# Fitting a helical minibinder to NEDD8

The binding site on the ubiquitin-like protein NEDD8 poses a mixed chemical problem. A shallow hydrophobic patch on its β-sheet lies among polar loops and basic side chains, next to an extended C-terminal segment. A binder has to cover the nonpolar surface while giving partners to the polar groups it shields from water.

Target sequence: ILVYLKTTLTGKEIEIDIEPTDKVERIKERVEEKEGIPPQQQRLIYSGKQMNDEKTAADYKILGGSVLHLVLALRGGDGLRQ

Starting binder sequence: SLRLEIKNQIKAYREVGEHYVADESKGALERFLKDLERDAFRRALNISEDDDQAVADFGDDLFNRFMDFLAKNLKQ

All structures and outcomes here come from a structure prediction model, and real binding may differ.

In the 76-residue starting design, helix 1 ran across the target's T8, L9, I45, H69 and V71, while helix 3 met its R43, I45, L74 and R75. Each step modified the best design so far, called the parent sequence, and was compared with it. Replacements are always in the binder, and the residues they touch belong to the target.

## Step 1: A12S

The binder's A12, in helix 1, rested against the target's V71. With serine there, the design ranked better and became the parent sequence. S12 stayed on V71 and added a hydrogen bond to T8, while the binder's K11 came against L9. The hydroxyl probably helped by supplying a polar partner with very little extra bulk.

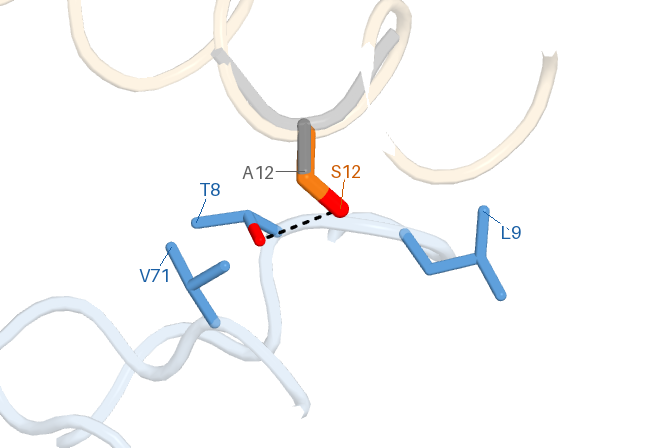
A12S beside the target's T8, L9 and V71, with the old side chain in gray, the new one in orange and target residues in blue. Here and below, any dashes link polar atoms that lie close in one sampled model; only those that persist from model to model count as bonds in the text.

## Step 2: V16L and H19Y

Further along helix 1, V16 touched the target's T8 and I45, and H19 lay against H69. Replacing both gave a better-ranking design, which was carried forward. L16 extended to H69 and V71 as well, and Y19 added V67, although the binder's S12 left V71. The larger side chains plausibly covered more of the sheet, but this step could not divide the credit.

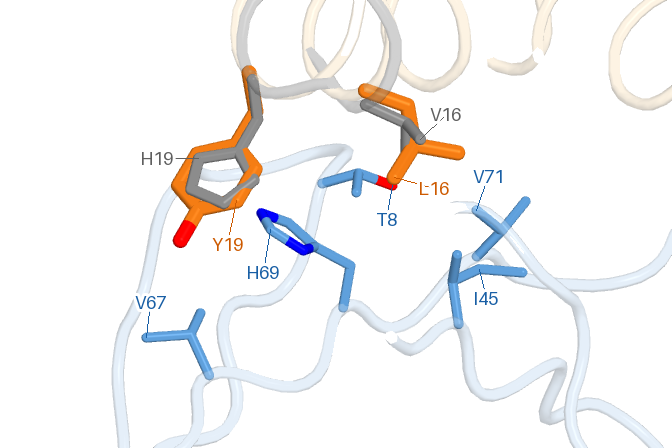
V16L and H19Y with the target's T8, I45, V67, H69 and V71.

## Step 3: Q9E and D52E

The binder's Q9 hydrogen-bonded to the backbone of L72 and touched L74, while D52, in helix 3, formed a salt bridge with R75. The double replacement ranked far worse. E9 lost the hydrogen bond, and E52 only grazed R75. Glutamate lacks glutamine's amide donor, and its extra length over aspartate may have misplaced the charge at 52. Either could explain the drop.

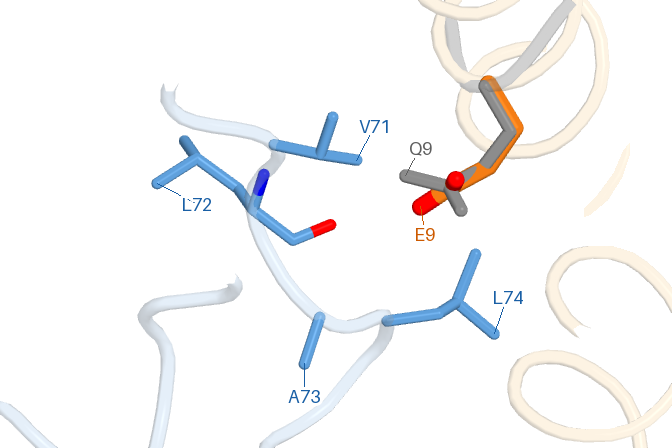
Q9E near the target's V71, L72, A73 and L74.

## Step 4: L16M

The parent's L16 sat among the target's T8, I45, H69 and V71. Methionine ranked far worse. It retained only I45 and H69, and the salt bridge from the binder's E15 to K6 disappeared. Both residues are hydrophobic, so shape was the likely difference: an unbranched chain may not span the patch as leucine's forked tip did.

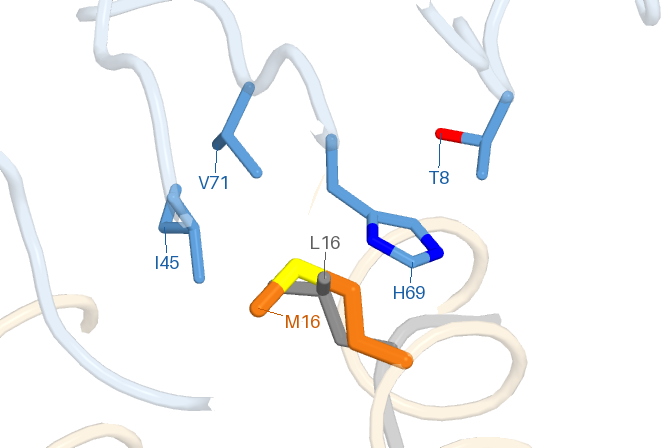
L16M among the target's T8, I45, H69 and V71.

## Step 5: N64D

N64, in helix 3, had no lasting contact with NEDD8. Aspartate left the ranking about the same, so the parent sequence stayed. D64 and the binder's D60 both gained salt bridges to the target's R81. Such pairs may earn little at an exposed edge, where water already solvates the charges.

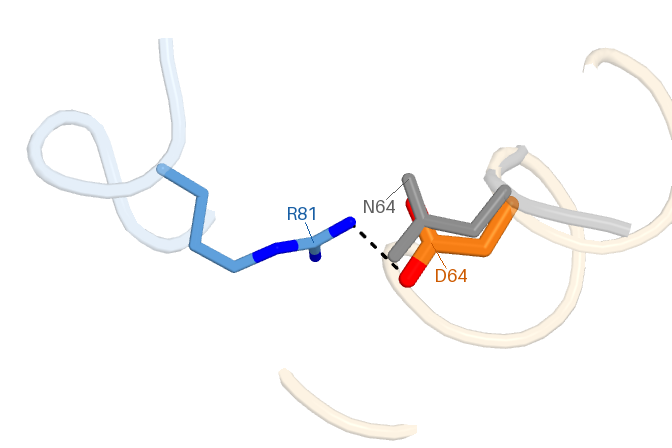
N64D and the target's R81.

## Step 6: Y20F

The binder's Y20 lay against S47, G48 and H69 and hydrogen-bonded to the S47 backbone. Removing its hydroxyl made the design rank worse. F20 kept the same neighbors without the hydrogen bond, and the binder's S12 and Y19 loosened against T8 and V67, respectively. The hydroxyl apparently helped anchor this end of helix 1.

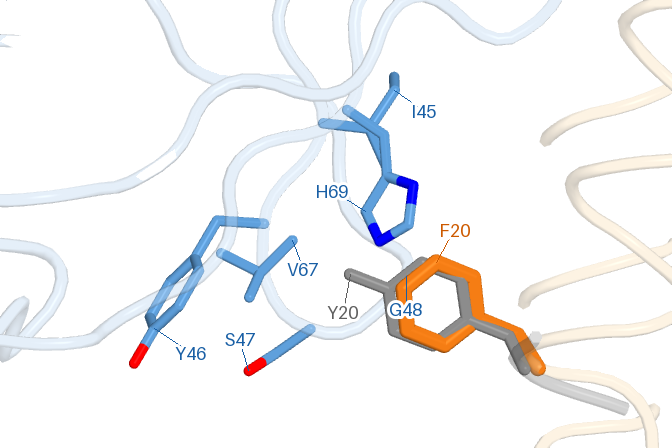
Y20F with the target's I45, Y46, S47, G48, V67 and H69.

## Step 7: Y20M and D52E

These replacements involved Y20, at the target's S47 loop, and D52, paired with R75. The result ranked far worse than the parent sequence. M20 still touched S47 and G48 but lost H69 and the hydrogen bond, while E52 disengaged from the target. Weakening widely separated anchors together probably unsettled the fit.

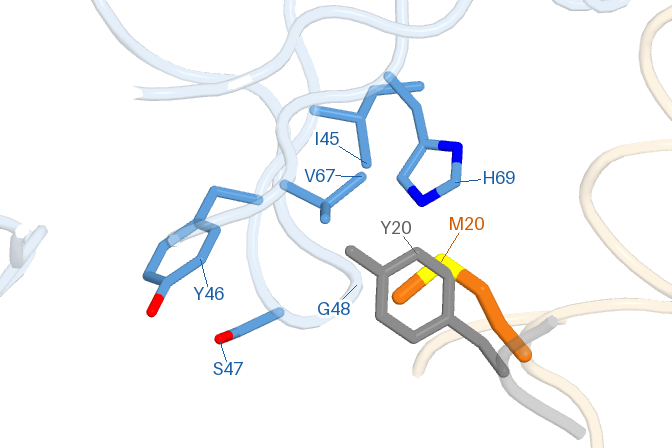
Y20M with the target's I45, Y46, S47, G48, V67 and H69.

## Step 8: S12H, E15H and E49N

In the parent sequence, S12 hydrogen-bonded to T8, E15 touched T8 and paired with K6, and the loop residue E49 bonded to R75 through its backbone. The variant ranked far worse. N49 added a hydrogen bond to R75, but the histidines lost the T8 hydrogen bond and the K6 salt bridge. The binder's N8 and K11 also left L9, suggesting that a ring at 12 crowded that loop, though its effect was not isolated.

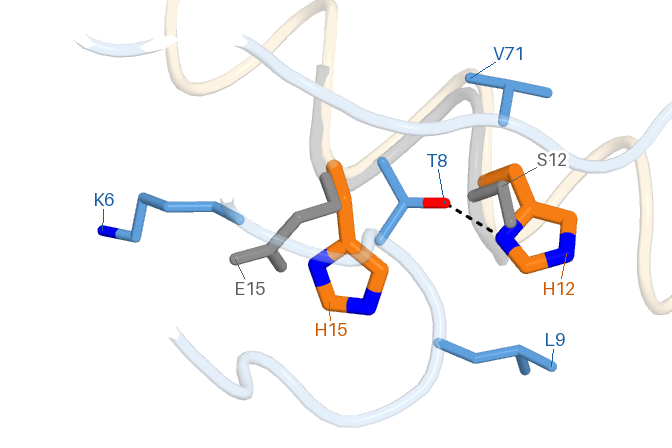
S12H and E15H beside the target's K6, T8, L9 and V71.

## Step 9: Y19H and D60Y

Y19 covered the target's V67 and H69. D60, in helix 3, formed a salt bridge with R43, touched G77 and hydrogen-bonded to the D78 backbone, despite lying near that residue's negative charge. Together the replacements ranked worse. H19 kept only H69, and Y60 merely brushed R43. Relief from the repulsion seemingly did not repay the lost interactions.

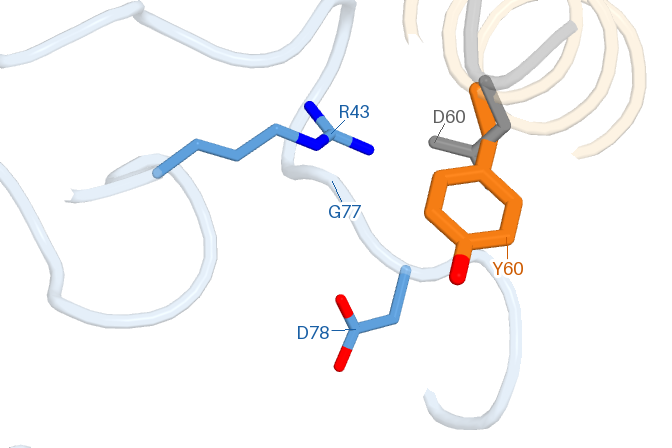
D60Y with the target's R43, G77 and D78.

## Step 10: L16I

L16, which spanned the target's T8, I45, H69 and V71, was exchanged for its isomer. A far worse ranking followed. I16 missed I45 and V71, and the binder's K11 lost a hydrogen bond to the L9 backbone. Isoleucine branches next to the backbone, which probably put its bulk too near the helix to fill the patch.

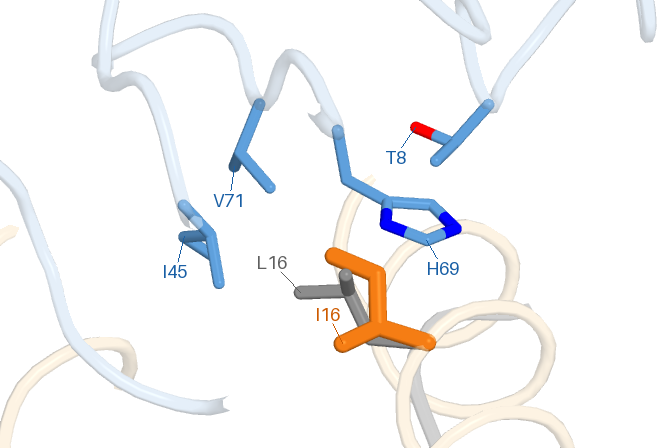
L16I among the target's T8, I45, H69 and V71.

## Step 11: E5K, Y13Q and L70A

The binder's E5 touched L74 and paired with R75, Y13 skimmed V71, and L70 rested on G48. This combination ranked far worse. K5 traded the salt bridge for hydrogen bonds to the backbone of R75 and G77, while Q13 and A70 had no persistent contacts. Charge reversal beside an arginine and lost nonpolar surface were both plausible causes.

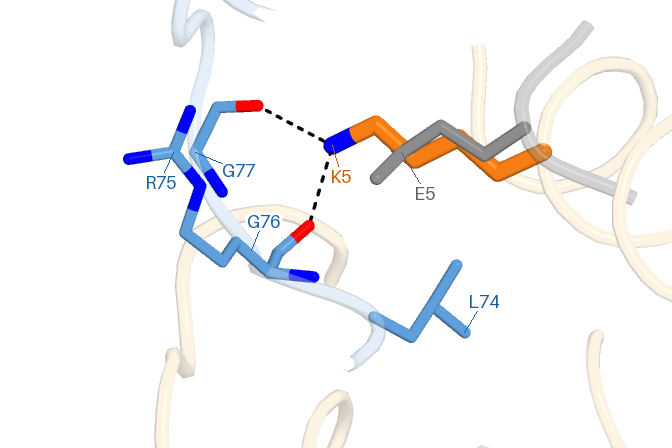
E5K beside the target's L74, R75, G76 and G77.

## Step 12: Q9I, Q53A and A56S

Q9 bonded to the target's L72 backbone, while in helix 3, Q53 was marginally near R81 and A56 touched G77. With all three replaced, the design ranked worse. S56 gained a hydrogen bond to the G77 backbone and A53 sat free, but I9 retained only L74, and the binder's L16 slipped off T8 and V71. As in step 3, losing the amide at 9 may have contributed.

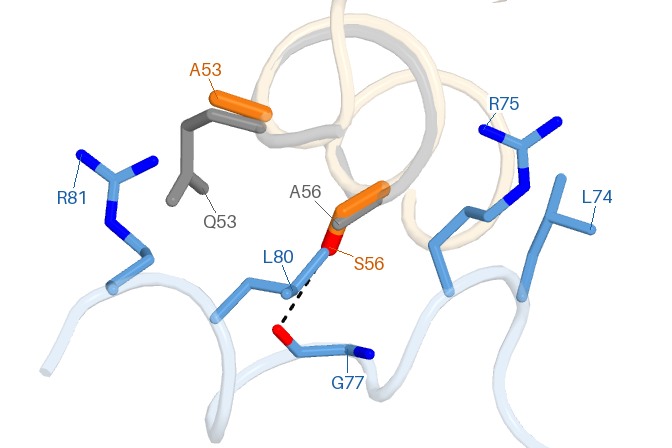
A56S and Q53A with the target's L74, R75, G77, L80 and R81.

## Step 13: S12N, Y13L and Y19H

Along helix 1, S12 bonded to the target's T8, Y13 grazed V71, and Y19 met V67 and H69. These replacements ranked far worse. N12 moved from T8 to L9, L13 made no stable contact, and H19 lost V67. The binder's N8 again left L9, consistent with limited room at 12, although the other replacements may have shared the blame.

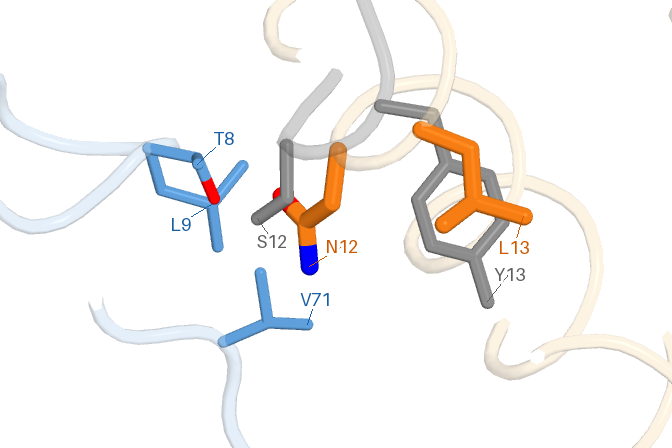
S12N and Y13L near the target's T8, L9 and V71.

## Step 14: L16V and Y20R

L16 occupied the target's hydrophobic patch, and Y20 held its S47 loop. The altered design ranked worse. V16 reached only H69, while R20 left the loop and hydrogen-bonded to H69 and the V67 backbone. These new bonds apparently could not make up for the lost coverage.

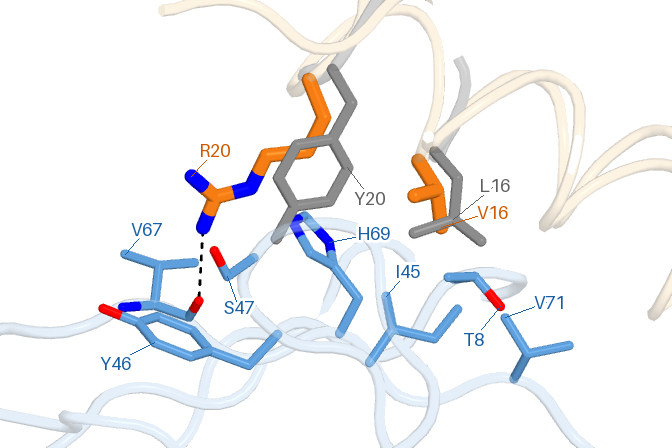
Y20R and L16V with the target's T8, I45, Y46, S47, V67, H69 and V71.

## Step 15: S12L, Y19H and A56T

The parent's S12 bonded to T8, Y19 lay over V67 and H69, and A56 met G77. The triple variant ranked far worse. T56 kept G77, H19 lost V67, and L12 touched T8, L9 and V71 with no hydrogen bond. The binder's N8 and K11 lost their contact and hydrogen bond with L9, respectively, so added bulk at 12 may again have displaced its neighbors.

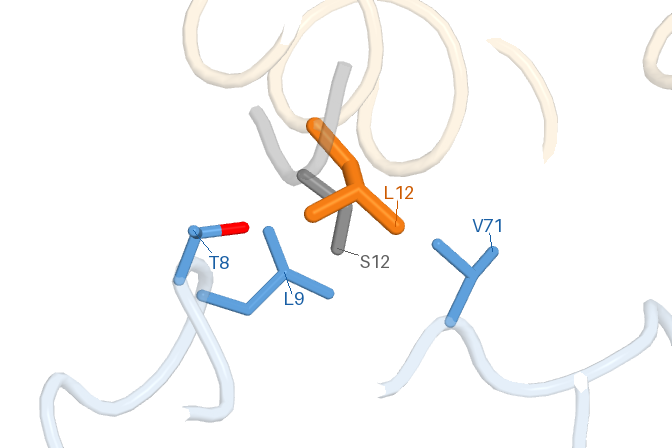
S12L beside the target's T8, L9 and V71.

## Step 16: Y20T

Y20 reached the target's S47, G48 and H69, with its hydroxyl on the S47 backbone. Threonine ranked far worse. It scarcely reached G48, the binder's L16 lost T8 and V71, and its L70 left G48. A hydroxyl was evidently of little use without the ring to position it and cover the surface.

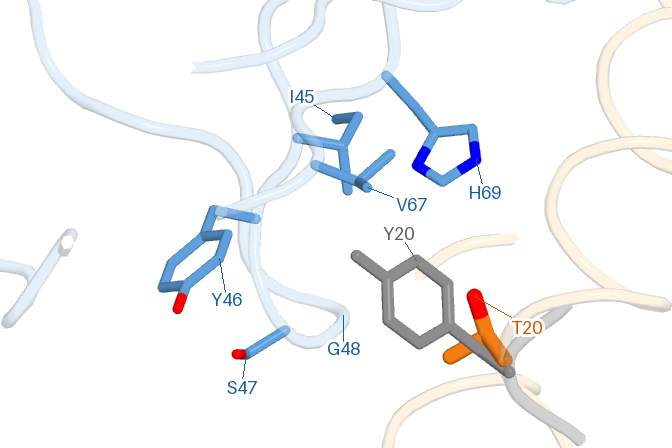
Y20T with the target's I45, Y46, S47, G48, V67 and H69.

## Step 17: E15A, E49Y and F63W

E15 touched T8 and paired with K6, E49 bonded to R75 through its backbone, and F63, in helix 3, nestled among R43, I45, Q50 and V71. This design ranked better and became the parent sequence. W63 kept those neighbors and added a hydrogen bond to Q50, and Y49 preserved the backbone bond. A15 stayed on T8 without the salt bridge, while the binder's Y20 gained I45 and its Y19 lost V67. Tryptophan's broad ring and NH donor plausibly suited this partly polar site, but none of the three replacements was tested alone.

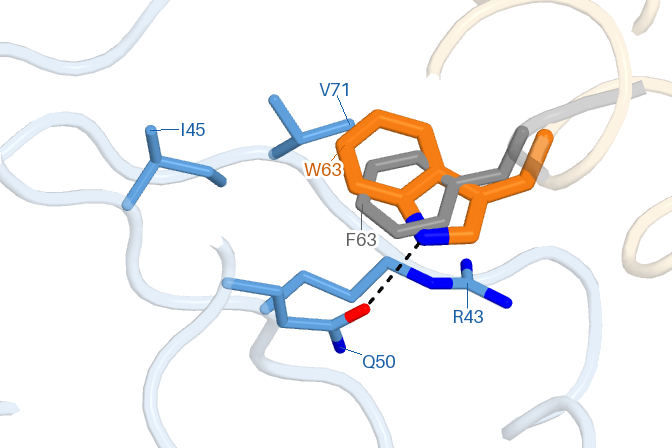
F63W among the target's R43, I45, Q50 and V71.

## The final design

The best design came from step 17 and carried A12S, E15A, V16L, H19Y, E49Y and F63W. It ranked far better than the start, with a confidently predicted interface.

Final binder sequence: SLRLEIKNQIKSYRALGEYYVADESKGALERFLKDLERDAFRRALNISYDDDQAVADFGDDLWNRFMDFLAKNLKQ

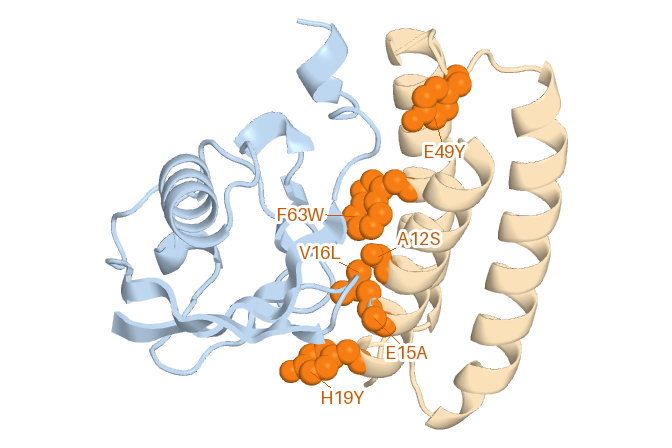
The final complex, with NEDD8 in pale blue, the binder in pale orange and side chains that differ from the start as orange spheres.

## What NEDD8 wants from a binder

The predictions favored a precise fit along helix 1. The clearest preferences were serine at binder position 12, bonding to the target's T8; leucine at 16, spanning T8, I45, H69 and V71; and tyrosine at 20, reaching the S47 backbone. Tyrosine at 19, over H69, and tryptophan at 63, between I45 and Q50, were favored only in combination with other replacements.

Around this core, the better-ranked designs kept the binder's Q9 on the L72 backbone, E5 and D52 beside R75, and D60 beside R43, though none of these was varied alone. Salt bridges were not equally useful: the best design did without the one to K6, and adding them to R81 brought no predicted gain.

The predictions argued against methionine or β-branched residues at 16, against giving up the ring or hydroxyl at 20 and, less directly, against anything larger than serine at 12 or glutamate at 52. Even conservative replacements were disfavored where a side chain's reach and shape had matched this surface.